Designing a minibinder for an ATP-dependent zinc protease from Coxiellaceae

How can a small protein grip a surface made of an exposed β-strand and the loops beside it? The strand offers backbone groups that need well-aligned hydrogen-bond partners, while the loops mix small hydrophobic patches with polar and charged side chains. An 81-residue minibinder has to accommodate both while keeping its own fold.

The target, possibly a single domain of the protease, has this sequence: MGWREWLTLPDLGVNHIKAKIDTGAKTSALHASSINIIKEGKNNYLHFQLFPVEKNNQVVISCKTDDILGQKLITNSSGHKELRYTIKTNIILGNRCWPIEITLTNRDKMGFRMLLGRSALQNTIINPNQSFLASQKGEVQ

The starting binder is: DEEEEEEEEEEGEEESEKKADRLAEEYLKLFDKYYKRKGLYGKHNYPSVELRIPKGKRRKRRRFIRTLRPMIKSLKKLLAQ

Computed backbone of the complex, before any changes:
Amino acid sequence: MGWREWLTLPDLGVNHIKAKIDTGAKTSALHASSINIIKEGKNNYLHFQLFPVEKNNQVVISCKTDDILGQKLITNSSGHKELRYTIKTNIILGNRCWPIEITLTNRDKMGFRMLLGRSALQNTIINPNQSFLASQKGEVQ
Amino acid sequence: DEEEEEEEEEEGEEESEKKADRLAEEYLKLFDKYYKRKGLYGKHNYPSVELRIPKGKRRKRRRFIRTLRPMIKSLKKLLAQ
């Protein structure tokens, strides 16, 4: 696996997104905006919008999910607290498909739209000097 | 991730606009086909996609075309499984 890879998030309608492999973080992160809980009947749904192409608003994906793992109160580096939602969703990388936990964050100026954290990286070897290794070939864990 | 494709001669603006429209239509058809096949329509978890097709802006149109090509390839690969 390189330090960045192309991924698919098939349940969110994202079929080509660049992710940074972030061993400094436990939990994966995905840039999203317009994040709301909407109640439909007896169920709560998390609604959000994704912009999977960096520096680009030409592709907008609108998502709704009931697979909400929870809300997490995070103290940021400035000492302020913010509420972040965590969802469970499948990713596809190379020939592998598996579920991950991923936190949605509303940040306009991230360098990467997606970070893949340690909890998603079981039995994985990372080459810090190469890119797009697993996404170009079938990867074994 | 800037690609330097300055050596490619440009098609006329009309041809480039037709190409962007064709790619957008192809992507939307593949997107809908995949999510119908996946069976997500009945669960209210159906994602939707909006493509903002640039008109009369040559640089944005070229970027749109470059953006869509790998997305279409990826979706075709998913549909082939």
């Amino acid at each position: 696996m390189g330090w960045r890879e192309w991924l698919t998030l098939p349940d969110l309608g994202v079929n080509h997104i660049k992710a940074k492999i972030d061993t400094g973080a436990k939990t994966s992160a995905l840039h999203a905006s317009s994040i709301n809980i909407i109640k439909e009947g007896k169920n709560n749904y998390l609604h959000f919008q994704l912009f999977p192409v960096e520096k680009n608003n030409q592709v907008v994906i609108s998502c709704k999910t009931d697979d909400i793992l929870g809300q997490k109160l995070i103290t940021n580096s400035s000492g302020h607290k913010e509420l972040r939602y965590t969802i469970k969703t499948n990713i596809i990388l190379g020939n592998r498909c598996w579920p991950i936990e991923i936190t949605l964050t509303n940040r306009d100026k991230m360098g990467f739209r997606m970070l893949l954290g340690r909890s998603a990286l079981q039995n994985t070897i990372i080459n810090p000097n190469q890119s797009f290794l697993a996404s170009q070939k079938g990867e074994v864990q | 991730d800037e690609e330097e494709e300055e050596e490619e001669e440009e098609e006329g603006e009309e041809e480039s606009e037709k190409k962007a429209d064709r790619l957008a239509e192809e992507y939307l058809k593949l997107f809908d086909k995949y999510y119908k096949r996946k069976g997500l329509y009945g669960k209210h978890n159906y994602p939707s996609v909006e493509l903002r097709i640039p008109k009369g802006k040559r640089r944005k149109r070229r970027r749109f075309i470059r953006t869509l090509r790998p997305m279409i390839k990826s979706l075709k690969k998913l549909l082939a499984q």

Every structure and every effect on binding described here is computed, not measured. The binder lays a strand along the target's V60 and S62, and its two helices meet the target loops around G13, N15 and Q58. Each variant is made from, and compared with, the best design so far, called the parent. Substitutions are always in the binder.

1. What does L51F/R52K/F64Y do to the starting design? It is predicted to impair binding severely, and no reliable complex emerges. In the parent, binder L51 rests against target V59, F64 lies against target Q58, and R52 hydrogen-bonds to the backbone of target N57 and Q58. Lysine keeps the charge but lacks arginine's flat, multi-donor tip, and the other replacements add bulk. Any of them could disturb this corner.

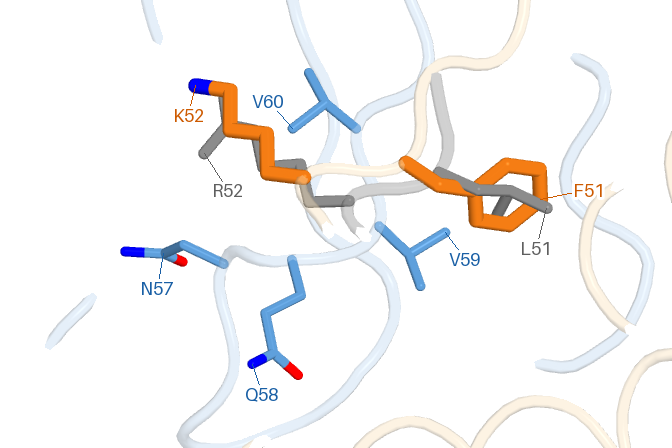
R52K and L51F near target N57, Q58, V59 and V60, with old side chains gray, new ones orange and target residues blue. Only one of the repeated predictions is pictured each time, with dashes for its possible hydrogen bonds; the text goes by what most predictions agree on, which may be fewer bonds.

2. How does Y34Q/V49Q/L78A fare? Predicted binding is greatly impaired, with no dependable placement of the binder. The original residues only graze the target: Y34 at P10, V49 along V59 to I61, and L78 near T8, N15 and I92. Such light contacts hardly explain the loss. Removing so much hydrophobic surface may instead weaken the binder's fold.

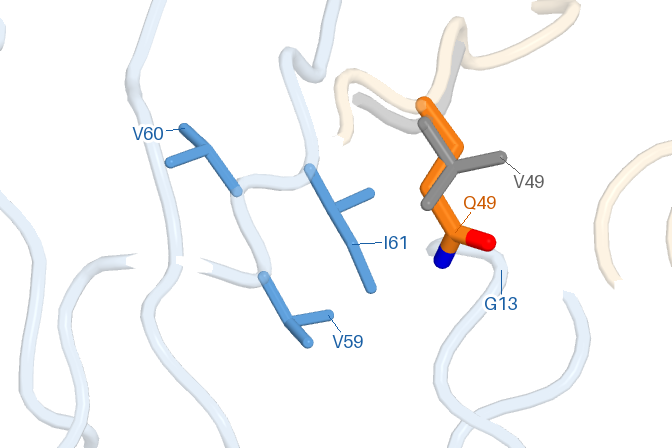
V49Q beside target G13, V59, V60 and I61.

3. What follows from Y27L/S74E? The pair is predicted to impair binding. Both original residues hydrogen-bond to target N15. Leucine has no hydroxyl and loses steady contact, while the longer glutamate lies against target H16 instead. The binder shifts, its F31 leaving target G13 and its Y35 leaving target P10, which suggests that the bonds to N15 help position the helices.

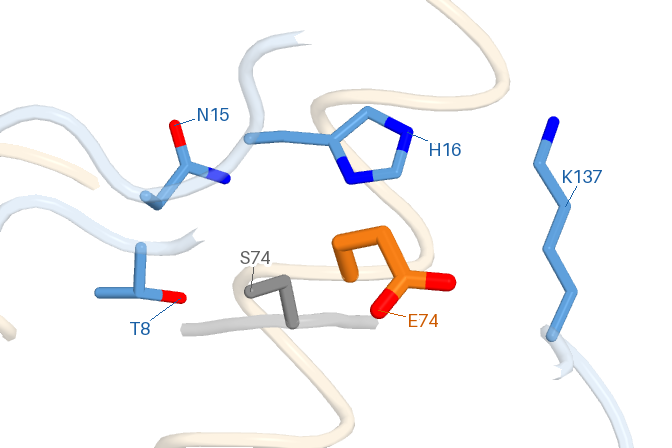
S74E with target T8, N15 and H16.

4. Does N45Y/S48A/L51F help or hurt? It is predicted to impair binding. The new tyrosine reaches target D11, L12 and the K88 backbone, but gives up asparagine's hydrogen bond to target D66. Binder K38 also loses its salt bridge to target D11. Binder A48 keeps the backbone bond to target S62, and F51 still meets target V59. The added contact may not repay the lost polar interactions.

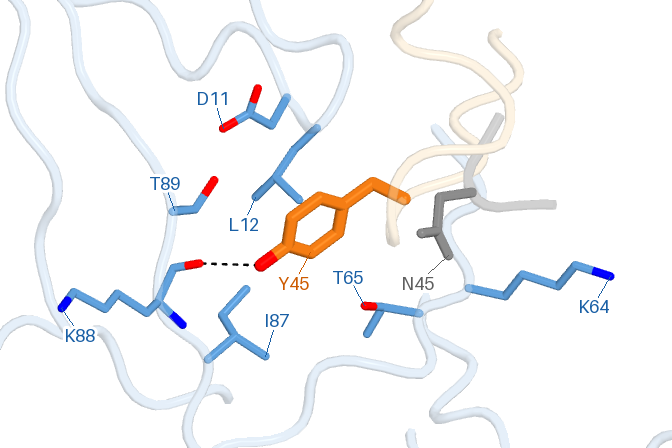
N45Y among target D11, L12, T65 and K88.

5. What is the effect of E50V/L78Q? Binding is impaired in the prediction. Binder V50 preserves the backbone hydrogen bond to target V60, while Q78 loses leucine's faint contact with target T8, N15 and I92. So little changes at the interface that the cause is unclear, though a polar amide may suit leucine's place poorly.

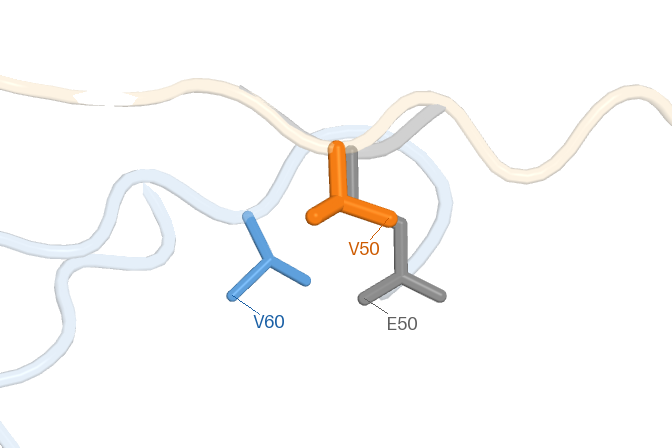
E50V opposite target V60.

6. What happens with P47V/L75I? This variant is predicted to improve binding and becomes the parent. Binder V47 keeps proline's contact with target L12, though not G13, and I75 stays against target N15. Nearby, binder Y46 gains a backbone hydrogen bond with target K64, and N45 gains one to the target's D66 backbone. Valine suits a β-strand better than proline and may let the pairing extend, although isoleucine's share cannot be separated.

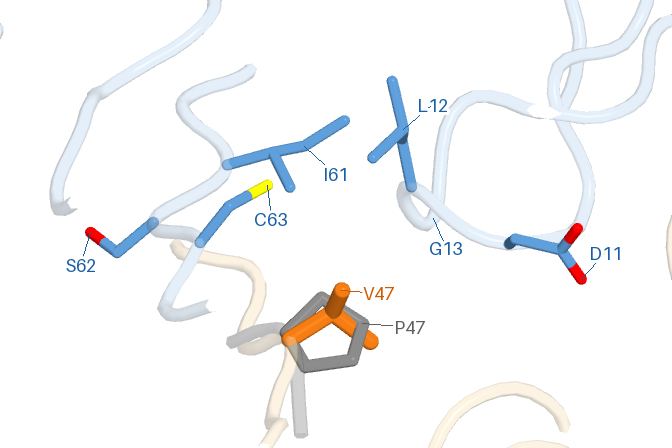
P47V near target L12, G13, I61 and S62.

7. How does the parent respond to S48P/K73Y? The pair is predicted to impair binding sharply, leaving no trustworthy complex. Binder S48 pairs its backbone with target S62, whereas K73 has no steady contact. Alanine preserved that pairing in variant 4, but proline lacks an amide hydrogen and distorts strands, making it the likelier culprit.

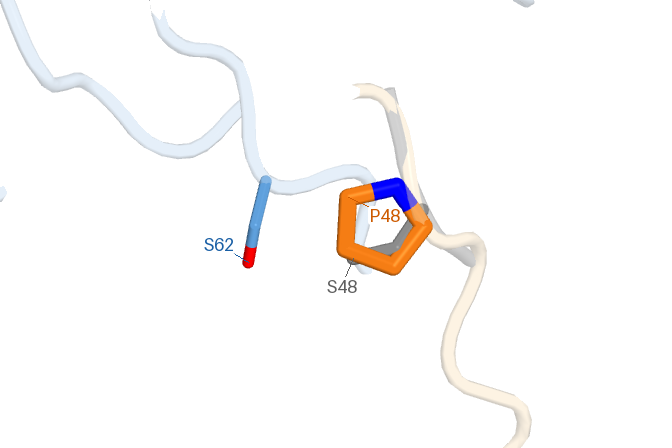
S48P opposite target S62.

8. What about Y27L/R52A/R66Y? A large impairment of binding is predicted, and the binder finds no convincing position. Leucine cannot supply Y27's hydrogen bond to target N15. Alanine removes most of R52, which touches target Q58 and V60 and bonds to the N57 backbone. Binder R66 has no steady contact to lose. Variant 3 still docked with Y27L, so suspicion falls on R52A, without proof.

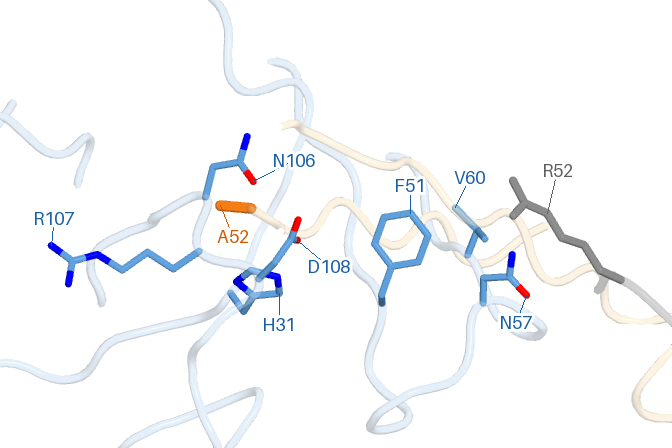
R52A near target F51, N57 and V60, with the variant laid onto the earlier design's pose.

9. What does K43R/L78A change? It is predicted to impair binding. The backbone at binder position 43 switches its hydrogen bond from target K64 to target Y45, and alanine loses leucine's light touch around target P10. Bonds from binder Y35 to target G13 and from binder S74 to target T8 also vanish. Perhaps leucine helps seat the helices here.

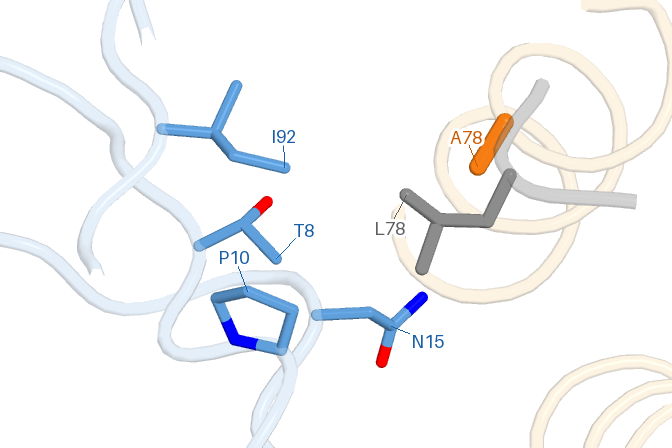
L78A with target T8, P10, N15 and I92.

10. Where does E6K/V47P/K73R leave the design? Predicted binding is essentially unchanged, and the parent stays. Neither binder position 6 nor 73 holds a steady contact before or after. Proline regains target G13, but binder Y46 loses its backbone bond to target K64, and N45 loses bonds to target T65 and the D66 backbone. Valine thus seems to favor longer pairing, though the contacts do not explain why losing it costs so little here.

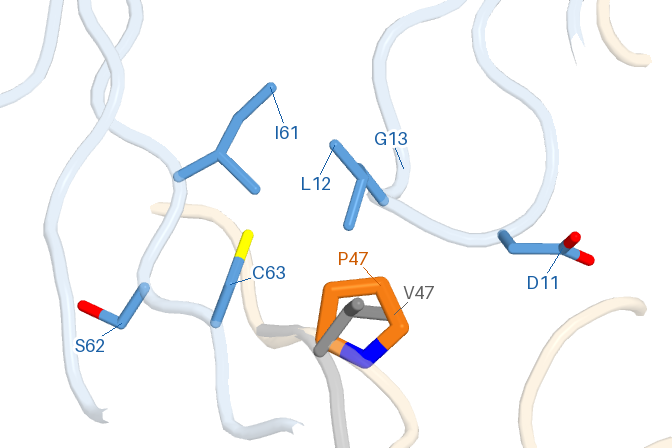
V47P beside target L12, G13, I61 and S62.

11. What comes of G12S/L28K/K60E? These substitutions are predicted to improve binding, and all pass into the new parent. Binder E60 retains the backbone hydrogen bond to target Q58 and adds a side-chain bond, plausibly because a carboxylate can accept hydrogen from glutamine's amide. Binder R63 also gains contact with target N56. Positions 12 and 28 make no steady target contact, but could contribute through the fold.

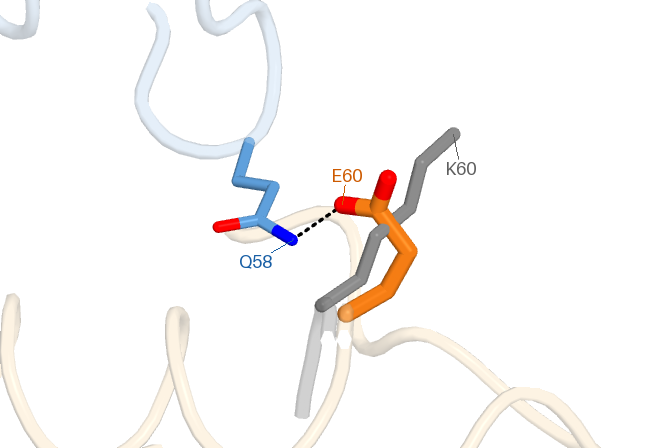
K60E next to target Q58.

12. How does F31E/Y46H/V49T compare? The prediction is that it impairs binding. Binder H46 keeps tyrosine's contacts with target K64, and T49 settles against target I61. Glutamate, however, loses the contact F31 made with target G13, and binder Y35 and L78 both slip off target P10. Glycine leaves a flat patch of backbone that a ring probably covers better than a charged group.

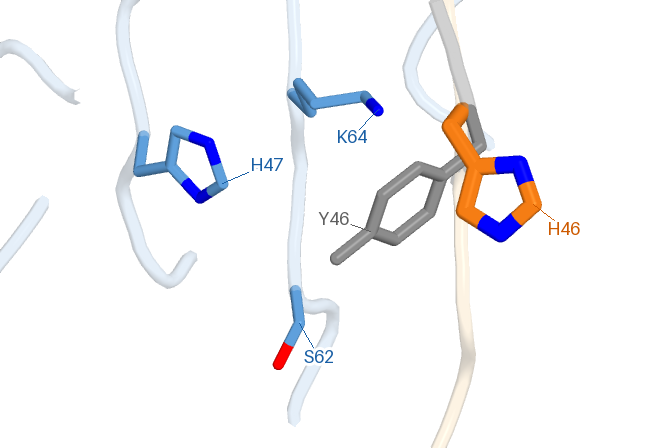
Y46H near target H47, S62 and K64.

13. What is the result of R52Y/F64S/L78F? It is predicted to impair binding drastically, with no credible docking. Tyrosine replaces the arginine spanning target N57, Q58 and V60, serine removes the ring against target Q58, and phenylalanine enlarges the side chain at target P10. Lysine, alanine and tyrosine at binder position 52 have now all accompanied this outcome, suggesting that arginine matters, though none was tested alone.

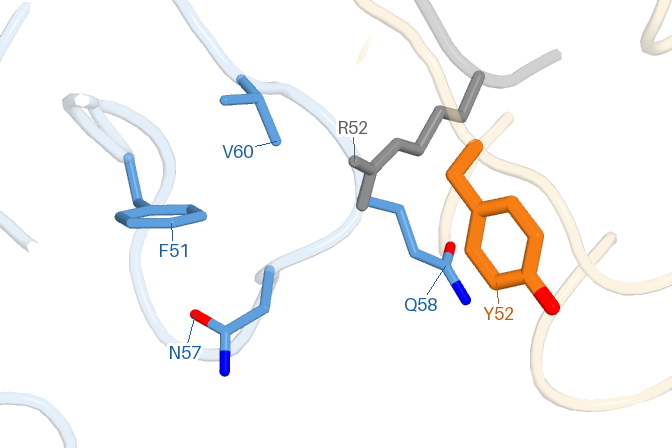
R52Y with target F51, N57, Q58 and V60.

14. Does E60L/L78Y make a difference? The model has it impairing binding heavily. Binder L60 loses glutamate's hydrogen bonds and only brushes target Q58. Binder Y78 trades target P10 for a hydrogen bond to target T8, while Y35 loses its bonds to the target's P10 and G13 backbone. Both a missing polar partner and an intruding ring could be responsible.

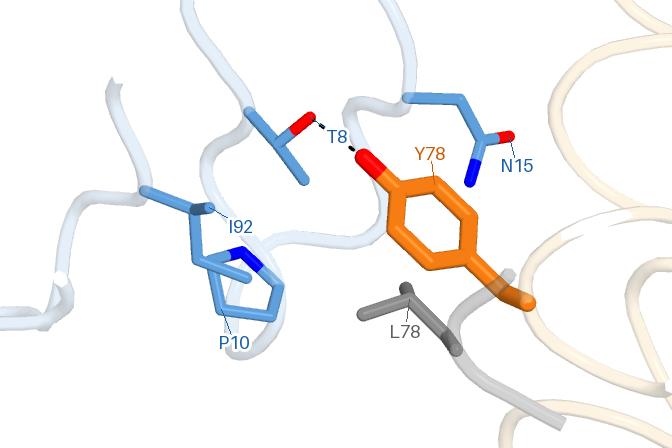
L78Y among target T8, P10, N15 and I92.

15. How does F31I/L78M turn out? Although both positions stay hydrophobic, binding is predicted to be strongly impaired. Binder I31 scarcely reaches target G13, and M78 moves from target P10 to T8 and N15. Farther away, binder K43 loses target K64 and H44 loses target Y45, despite gains elsewhere. Side-chain shape probably matters as well as hydrophobicity.

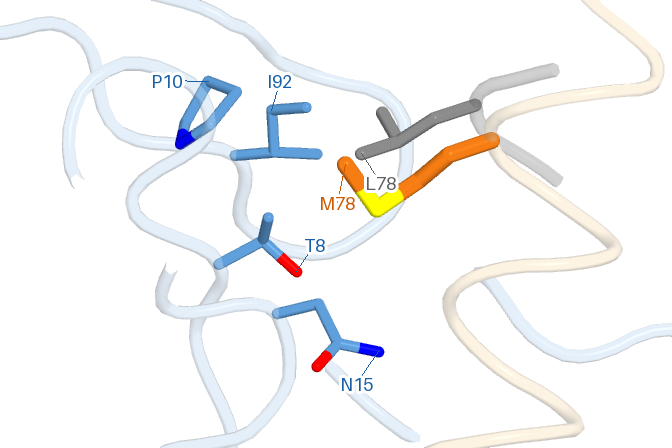
L78M near target T8, P10, N15 and I92.

16. What does F64H/P70L bring? It is predicted to impair binding by a wide margin. Binder H64 stays against target Q58 and adds a hydrogen bond, while L70 keeps proline's contact with target H16. Yet binder E60 loses its backbone bond to target Q58, and R63 lets go of target E54 and N56. Either substitution may reposition the second helix, costing more than the new bond returns.

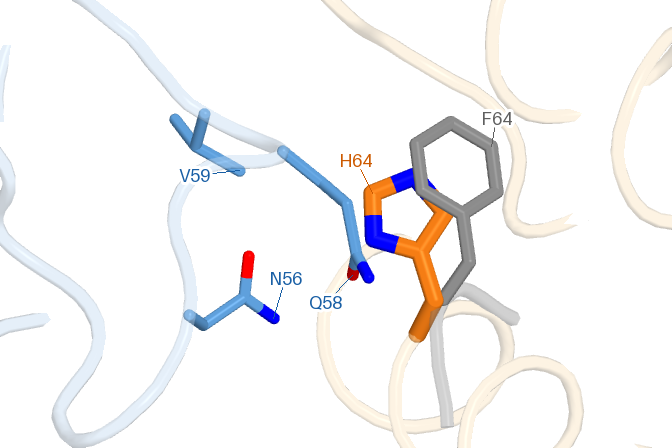
F64H beside target N56, Q58 and V59.

17. What happens with Y34M/H44L/S48M? Computed binding is markedly impaired. Binder H44 had hydrogen-bonded to target Y45 and the D66 backbone, whereas leucine turns toward target L12 and T65. Binder M34 loses a faint contact with target P10, M48 keeps the backbone pairing with target S62, and L40 leaves target D11. Exchanging a polar ring for a hydrophobic side chain plausibly rearranges the binder's loop.

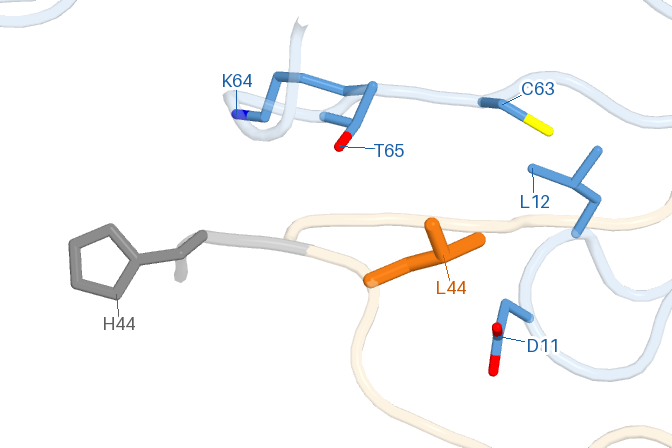
H44L near target D11, L12, K64 and T65, with the old binder laid onto the new pose.

18. What is the outcome of A24V/V47P/I75L? It is predicted to impair binding. The variant reverses both substitutions of variant 6 and enlarges position 24, which has no steady target contact. Binder P47 regains target G13, but Y46 again loses its backbone bond to target K64, and L75 only skims target N15. Since V47P was tolerated in variant 10, the other substitutions or the changed parent may contribute.

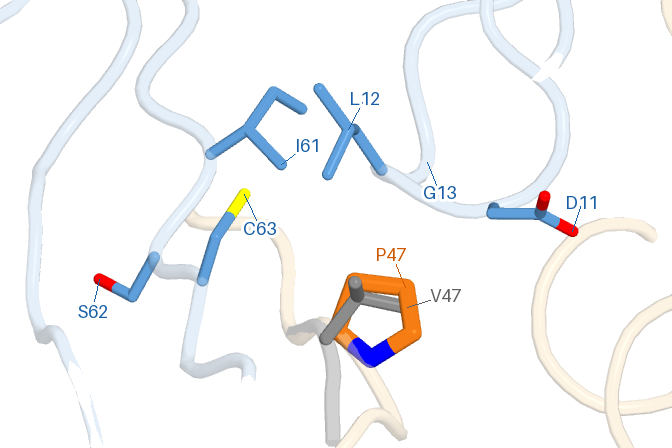
V47P with target L12, G13, I61 and S62.

The best design overall is variant 11, which carries G12S/L28K/P47V/K60E/L75I and is predicted to bind better than the start, with a confidently modelled interface.

Its sequence is: DEEEEEEEEEESEEESEKKADRLAEEYKKLFDKYYKRKGLYGKHNYVSVELRIPKGKRRERRRFIRTLRPMIKSIKKLLAQ

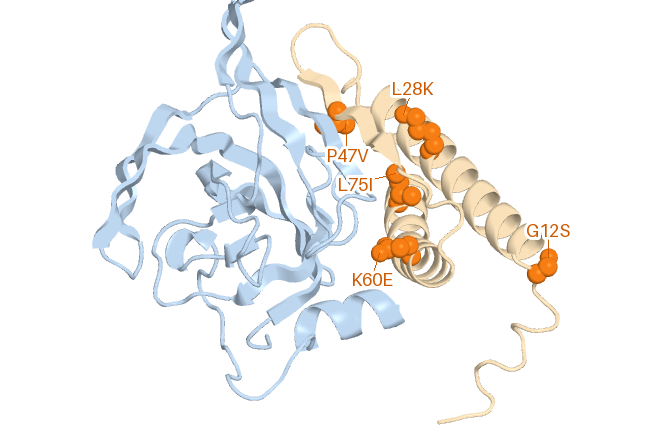
The final complex, with the target pale blue, the binder pale orange and side chains that differ from the start as orange spheres.

What does this target want from a binder? The predictions favor a continuous strand, with binder Y46, S48, E50 and R52 pairing through their backbones with target K64, S62, V60 and Q58. Valine at binder position 47 goes with the longer pairing, and proline is best avoided at 48. At one end, binder H44 and N45 supply polar partners for target Y45, T65 and D66. At the other, the favored arrangement surrounds target Q58 with arginine at 52, glutamate at 60 and phenylalanine at 64.

Along the target loop from P10 to H16, the predictions favor aromatic F31 and Y35 over target G13, the hydroxyls of Y27 and S74 toward target N15, and aliphatic I75 and L78 beside target N15 and P10. They disfavor replacing R52, putting charge at 31, or changing the size or shape of L78. Because substitutions always came in groups, these preferences are inferences, and an added contact is worth little if established ones are lost around it.